The target is a DUF3757 domain-containing protein from Pseudomonas: MVIALFTGNAYADTATCPHTATIKEQPLKDGGFSYSAPGPEGRMWTGENEYAAKSYLGEVNFTNAKFNTDSQAVICSYEGDGEAGIRLALKPFNQWKAANGTAWQKQDCADSDISKCSFEYQK

The starting binder is an antibody Fv: VH: QVQLQQSGPRLVRPSQTLSLTCAISGDSSRKGIPDFSWIRQSPSRGLEWLGRTTRKTTWTNEYAVSVKSRITVNPDTSRNQFTLQLNSVTPEDTALYYCARPLGKFNIGNLGYWGQGTLVTVSS VL: QSALTQPASVSGSPGQSITISCTGTSSDVGDYTPVTWYQQHPDKAPKVLLYYNSIRASGVSSRFSGSKSGNTASLTISGLQAEDQADYHCSSDASEDNLVFGGGTKLTVL

Predicted starting complex, target first:
């Protein structure tokens, strides 16, 4: 007999910002690059930097995540030395909350370890 | 390499408007980052951010509360410059004024390019 | 009246380690807002040293390190050298893109 385990009210899923290895870049028509990465439920993290050089994706590391309560978006930021910077966003994350044991302070998480900025949400 | 070159008067009388210009050169990126700040420095108060102008669709401004009623920052794209105007100055506005730009679009809190500074004295 | 509090001065001898603190409110320094450190030599503009509390800017020696605990960020300089004599400033991007700076710390190398 497989016992259906007792879960609280949380069939919430857990997610993180995408690892840099999963981010793909594509040139924008008027300069710079767009970026995308696979997200939960087949959705895509997306963003643009019209000032980006091709080398940016190879120069950046994750630095922080933010949750925007108005748009219900999670915004993932990746920075390198100098000018390199990439941001990706995905929305909505319904009933967002910080995962336990993370570096979230309210709606902001600054940590180089993506797993320290994991969060929960309702599908 | 990006360079910011400042110009403007060194002496301003009380109640007048302080006006400074910052010229941008040497930017090898496509159009440069359209995000510019003014900061001032005095022995008694240290570094003090005054405001910024940025362009997304249009130019928008954000100003420090302490000067918000007296300050304007304006871009001049035809001359690749931006200006600071501070109205109704008093001797407490005596300071070394800097213009600055972030290193990149998403590095706002990381002002990587600074002008040479302009020491402005406000006195009669 | 700086939004962030730094000691006015610190001093050390060559080869020693020193630490400069930067203390603010929970909204200015706490776990909500990362801190940037600048080094400023006389008659020069500030130069970024560390950002996001502890990440060194390009070309900055590993003798410079940073940390943050509670509402206090710290800059540590190990193996102190004569060229480290300068003013040091902390900043945060507190609340919605407003930059705030500390009052600055003069480091004297004896």
């Amino acid at each position: 007999m497989v016992i259906a385990l007792f879960t609280g009210n949380a069939y919430a899923d857990t997610a993180t910002c995408p690892h840099t290895a999963t981010i793909k870049e594509q040139p924008l028509k008027d300069g710079g690059f767009s970026y995308s990465a696979p997200g939960p439920e087949g959705r895509m993290w997306t963003g643009e930097n019209e000032y980006a050089a091709k080398s940016y994706l190879g120069e950046v590391n994750f630095t922080n995540a933010k949750f925007n309560t108005d748009s219900q978006a999670v915004i993932c930021s990746y920075e390198g030395d100098g000018e390199a910077g990439i941001r990706l966003a995905l929305k909505p994350f319904n009933q967002w909350k910080a995962a336990n044991g993370t570096a979230w302070q309210k709606q902001d998480c600054a940590d180089s370890d993506i797993s320290k900025c994991s969060f929960e949400y309702q599908k | 390499q990006v360079q910011l070159q400042q110009s403007g008067p060194r002496l301003v009388r009380p109640s007048q408007t302080l006006s400074l210009t910052c010229a941008i050169s040497g930017d090898s990126s496509r159009k440069g980052i359209p995000d510019f700040s003014w900061i001032r420095q005095s022995p008694s108060r240290g570094l003090e951010w005054l405001g910024r102008t940025t362009r997304k669709t249009t130019w928008t401004n954000e100003y420090a509360v302490s000067v918000k009623s007296r300050i304007t920052v304006n871009p001049d794209t035809s001359r690749n410059q931006f200006t600071l105007q501070l109205n109704s100055v008093t001797p407490e506005d005596t300071a070394l004024y800097y213009c600055a730009r972030p290193l990149g679009k998403f590095n706002i809190g990381n002002l990587g390019y600074w002008g040479q500074g302009t020491l402005v004295t406000v006195s009669s | 009246q700086s939004a962030l509090t730094q000691p006015a001065s610190v001093s050390g001898s060559p080869g020693q380690s020193i630490t400069i603190s930067c203390t603010g409110t929970s909204s200015d320094v706490g776990d909500y807002t990362p801190v940037t450190w600048y080094q400023q030599h006389p008659d020069k503009a500030p130069k970024v040293l560390l950002y996001y509390n502890s990440i060194r800017a390009s070309g900055v020696s590993s003798r410079f390190s940073g940390s943050k605990s509670g509402n206090t960020a710290s800059l540590t300089i190990s193996g102190l050298q004569a060229e480290d004599q300068a003013d040091y400033h902390c900043s945060s991007d507190a609340s919605e893109d407003n930059l705030v700076f500390g009052g600055g710390t003069k480091l004297t190398v004896l």

Binder residues carry the label VH or VL, and unlabelled residues belong to the target. Numbering runs sequentially along each chain and follows no antibody scheme. All structures and binding effects here are computed predictions, not experimental findings.

The site spans several target strands and their neighboring loops. In CDR-H3, VH F106 lies against strand residues N49, G85, I86 and R87, while VH R101 and VH K105 form salt bridges with E83 and E50, respectively. CDR-H1 rests on Y51. In the light chain, CDR-L2 covers T63 and N64, and CDR-L1 meets Q105 and K106. Each mutant is compared with the parent sequence, meaning the best design so far.

VH F106N with VL Y32F is predicted to reduce affinity relative to the starting sequence. The mutant cannot be placed on the target with confidence, so its contacts are unknown. A small polar amide is probably a poor substitute for the ring lying across the strands, but CDR-L1 also loses a hydroxyl near Q105 and K106, and the effects cannot be separated.

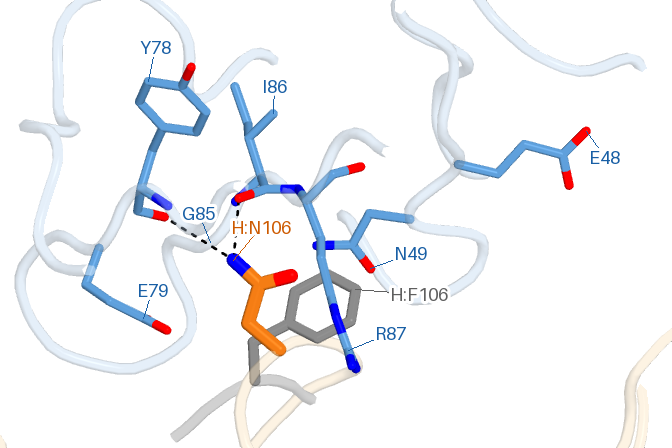
VH F106N beside N49, G85, I86 and R87, with the old side chain in gray, the new one in orange and target residues in blue. Only one of the repeated predictions is pictured each time, with dashes for its possible hydrogen bonds; the text follows the consensus of the predictions, so the two can differ.

The mutant with VH L103K and VL G30E seems, in the model, to have higher affinity than the parent sequence. The CDR-H3 lysine rests on G82 as the leucine did, and the backbone of VH F106 gains a hydrogen bond to R87. VL position 30 makes no lasting contact before or after. A positive charge plausibly suits a loop bearing D81 and E83, although neither mutation is tested alone. Both are carried forward.

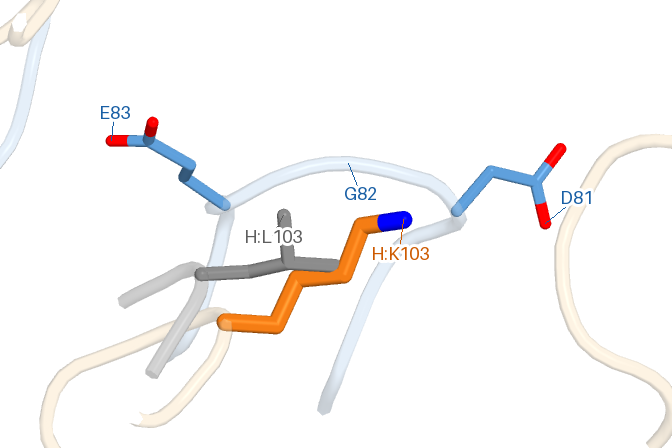
VH L103K beside D81, G82 and E83.

With VL T33S and VL P34F, predicted affinity increases greatly. In CDR-L1, the threonine had no stable contact and the proline only grazed A110. Now the serine sits against D108, and the phenylalanine spreads over N64, K66, D108, C109 and A110. The ring appears to cover strand surface that the proline left open, though the serine may share the credit. VH K31 loses a hydrogen bond to the D30 backbone. Both mutations join the parent sequence.

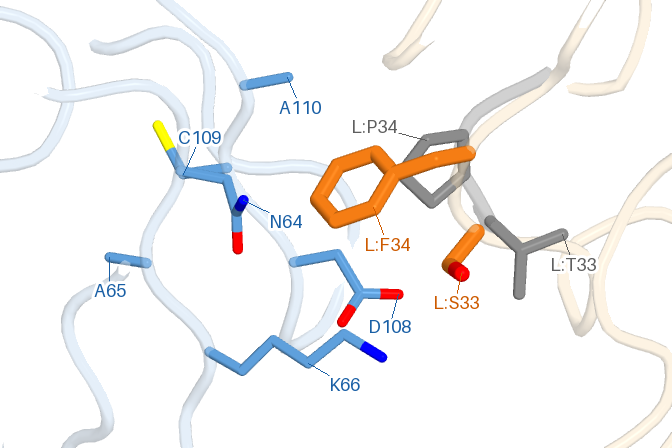
VL P34F and VL T33S with N64, K66, D108, C109 and A110.

Binding is expected to be impaired in the VL F34V mutant. Valine only brushes A110, and although VL S33 gains a hydrogen bond to D108, the VL K68 backbone loses one to Q105. This single mutation shows the value of the phenylalanine: a short hydrophobic side chain probably cannot span the patch. The parent sequence stays.

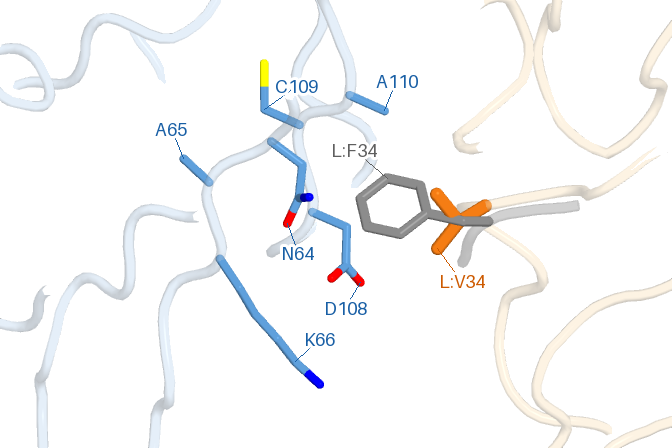
VL F34V with N64, K66, D108 and A110.

VH P34V with VL F34I is predicted to reduce affinity sharply, and is dropped. The valine keeps the proline's contact with Y51, and VH K31 gains one with E50, but the isoleucine merely skims D108. Loss of the ring is the likeliest cause, though removing a proline may also loosen CDR-H1.

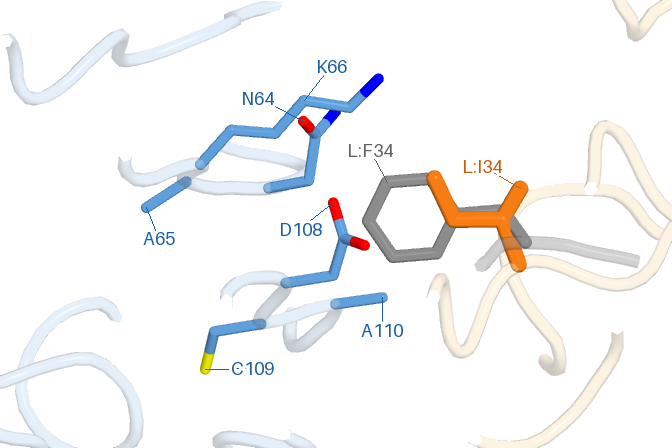
VL F34I with N64, K66, D108 and A110.

The mutant with VH F106L and VH N107S appears to have lower computed affinity. Leucine still lies on G85, I86 and R87 and reaches E79, but the N49 contact and the backbone hydrogen bond to R87 disappear. Serine hydrogen-bonds to E79, which the asparagine only grazes in the parent sequence. A flat ring may fit these strands better than a branched chain does. Neither mutation is kept.

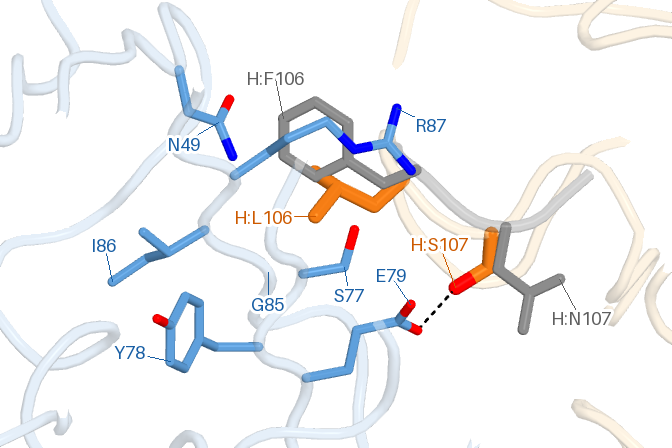
VH F106L and VH N107S with N49, E79, G85, I86 and R87.

With VH R55L and VH F106E, modelled affinity decreases. VH position 55, in CDR-H2, has only a glancing contact with Y51 either way. The glutamate keeps the backbone hydrogen bond and the G85 contact and adds a salt bridge to R87, yet leaves N49 and I86. The charge pair probably does not repay the lost packing, especially near acidic E48 and E79. The parent sequence stands.

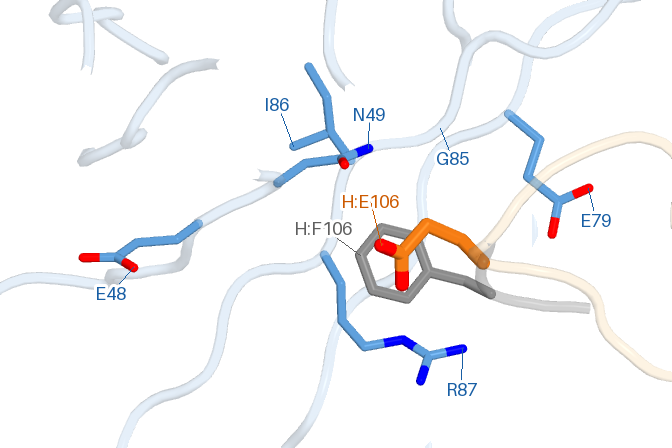
VH F106E among E48, N49, E79, G85 and R87.

Predicted binding improves in the VL I55R mutant. This CDR-L2 position rests on T63 before and after, while VL S33 shifts from packing against D108 to hydrogen-bonding with it. Arginine may suit the negative charge of nearby E79, but no salt bridge appears, so the contacts do not fully explain the gain. The mutation is carried forward.

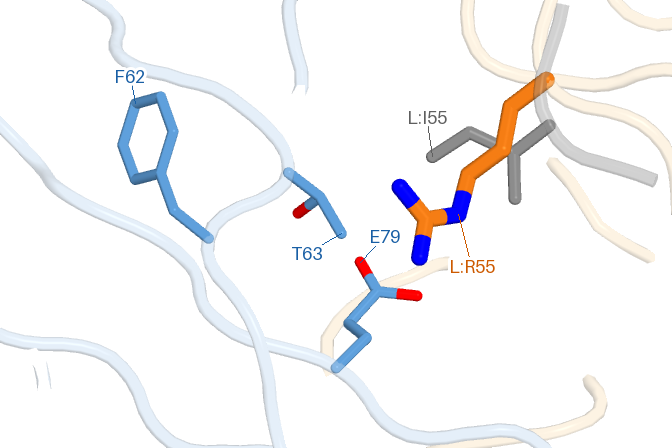
VL I55R beside F62, T63 and E79.

VH K31S with VL R55I is predicted to reduce affinity, and is set aside. The serine gives up the lysine's contact with Y51, the isoleucine remains on T63, and VH Y113 gains a hydrogen bond to E83. Undoing the previous mutation could account for the decline by itself.

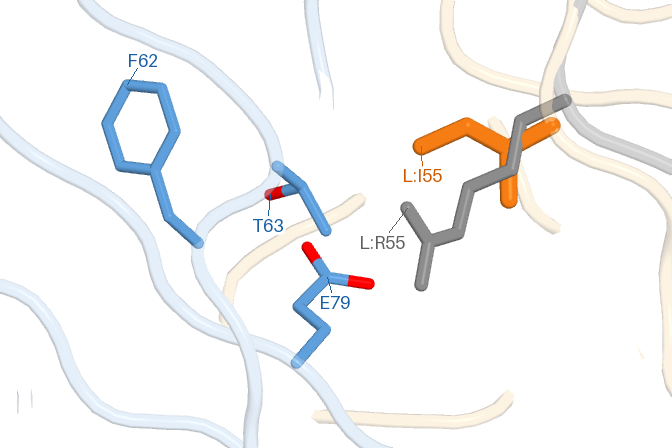
VL R55I beside F62, T63 and E79.

The mutant with VH S28R and VH K103F seems, by prediction, to have far lower affinity. The arginine trades a faint contact with E83 for one with A53. The phenylalanine only brushes G82 and E83, whereas the lysine sat against G82. New contacts from VH S29 to Y51 and a salt bridge from VL D31 to K106 do not compensate. A bulky neutral ring may be ill suited to this acidic loop, though either mutation could contribute. Both are discarded.

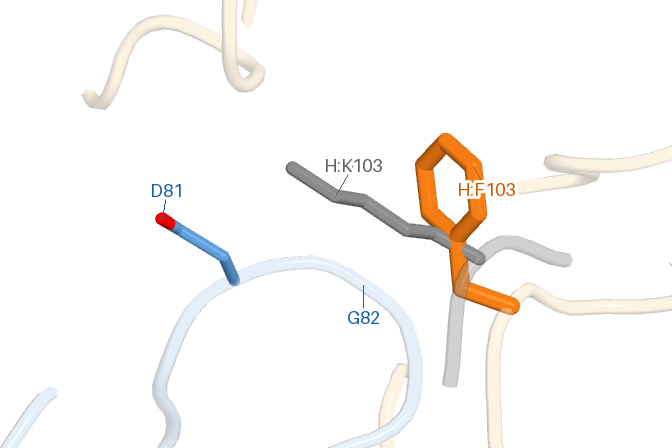
VH K103F beside D81 and G82.

With VH K105P and VL R55K, predicted affinity is roughly maintained. Proline loses the E50 salt bridge but stays against Y51, and the VL lysine preserves both the positive charge and the T63 contact. In CDR-H1, VH S28 gains a hydrogen bond to E83, while VH R30 bonds to the D30 backbone and meets G31. With no clear gain, the parent sequence is retained.

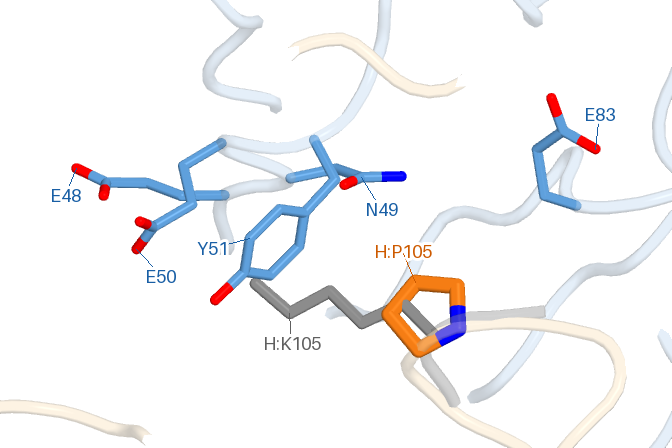
VH K105P with E50, Y51 and E83.

Computed binding is essentially unchanged with VH K105P alone, which is also not adopted. The same salt bridge goes and the same CDR-H1 contacts appear, so they do not depend on the VL mutation. Either the bridge is worth little, as is common for exposed charge pairs, or the new contacts offset its loss.

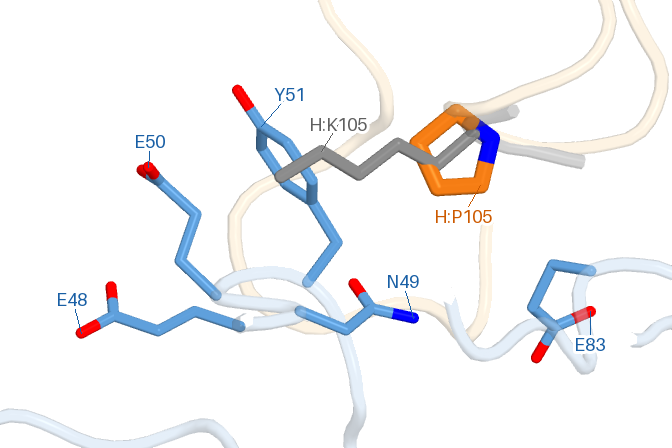
VH K105P near N49, E50 and Y51.

VH K31S with VL Y32F is predicted to preserve affinity. The serine only skims Y51 and E83, where the lysine leaned on Y51, and VL position 32 now makes no stable contact with either ring. This tolerance suggests that VL R55I caused the earlier decline when paired with VH K31S. The parent sequence stays.

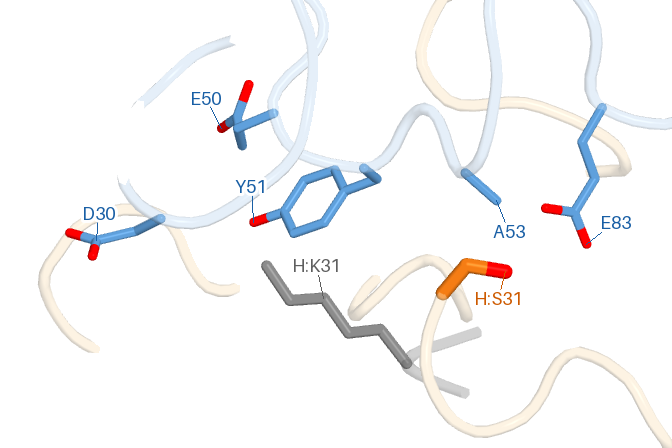
VH K31S with D30, E50, Y51 and E83.

The VL S33W mutant appears to have lower modelled affinity, and is not kept. Serine hydrogen-bonds to K66 and D108, whereas tryptophan hardly reaches D108. A small hydroxyl group probably serves these charged neighbors better than a large ring can.

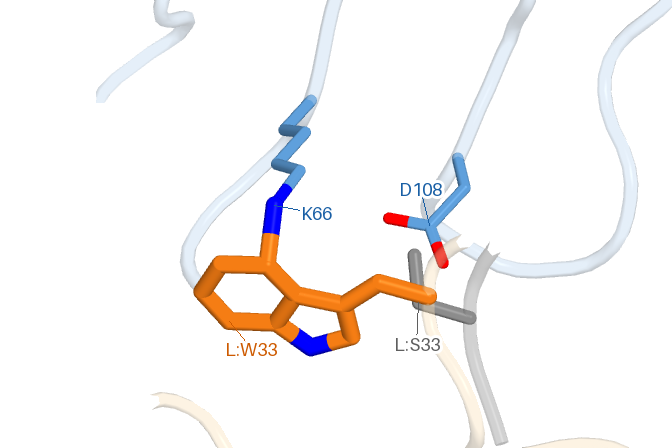
VL S33W beside K66 and D108.

With VH P34H, expected affinity holds about level. Histidine touches Y51 more lightly than proline does, while the VH R55 backbone gains a hydrogen bond to Y51, perhaps an even exchange. The parent sequence keeps its proline.

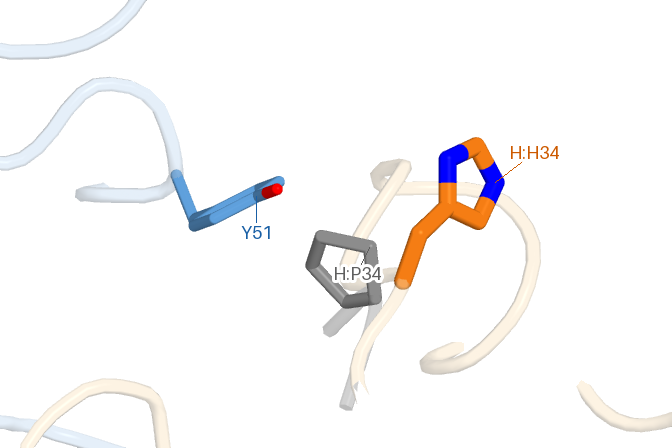
VH P34H beside Y51.

Predicted binding is severely impaired in the mutant with VH R55I and VL F34N. The isoleucine loses what was only a marginal contact with Y51. The asparagine just grazes K66, D108 and A110, in place of the ring's broad coverage. As with valine and isoleucine at VL position 34, lost packing is the likely explanation, though the VH mutation may add to it. Neither is kept.

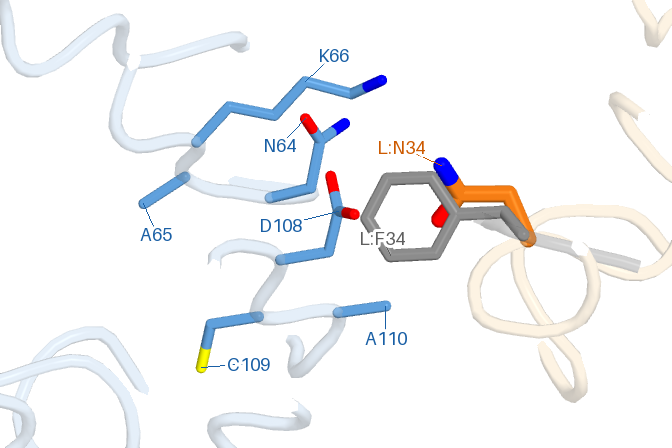
VL F34N with N64, K66, D108 and A110.

The best design carries VH L103K together with VL G30E, VL T33S, VL P34F and VL I55R. It is predicted to bind far better than the starting sequence, and its interface is modelled with confidence.

Its sequence is: VH: QVQLQQSGPRLVRPSQTLSLTCAISGDSSRKGIPDFSWIRQSPSRGLEWLGRTTRKTTWTNEYAVSVKSRITVNPDTSRNQFTLQLNSVTPEDTALYYCARPKGKFNIGNLGYWGQGTLVTVSS VL: QSALTQPASVSGSPGQSITISCTGTSSDVEDYSFVTWYQQHPDKAPKVLLYYNSRRASGVSSRFSGSKSGNTASLTISGLQAEDQADYHCSSDASEDNLVFGGGTKLTVL

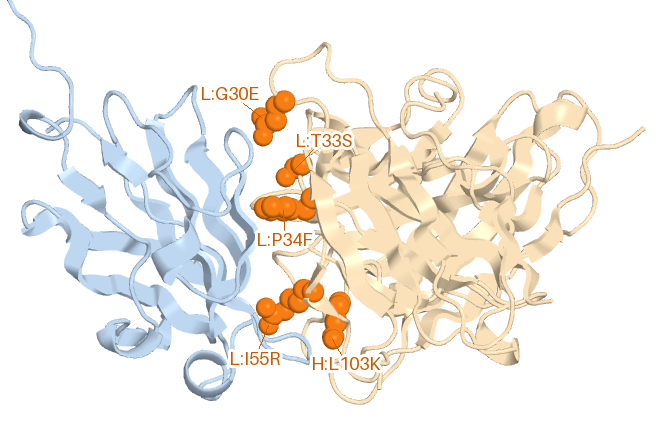
The whole final complex, with the target in pale blue, the binder in pale orange and side chains that differ from the start as orange spheres.

For this target, the predictions favor aromatic rings on two strand patches: VL F34 over N64, K66 and D108 to A110, and VH F106 over N49 and G85 to R87. The evidence is firmer for VL F34, since VH F106 is only ever changed alongside another position. They also favor a small hydrogen-bonding residue at VL 33 and positive side chains at VL 55 and, probably, VH 103. VH R101, VH N107 and VL Y52 supply polar contacts to E83, E79 and N64, though their individual worth is untested.

Around Y51, VH positions 31, 34 and 105 appear tolerant of some change. The predictions argue against replacing either phenylalanine with an aliphatic or polar side chain, and against putting a bulky ring at VL 33 or, less certainly, VH 103.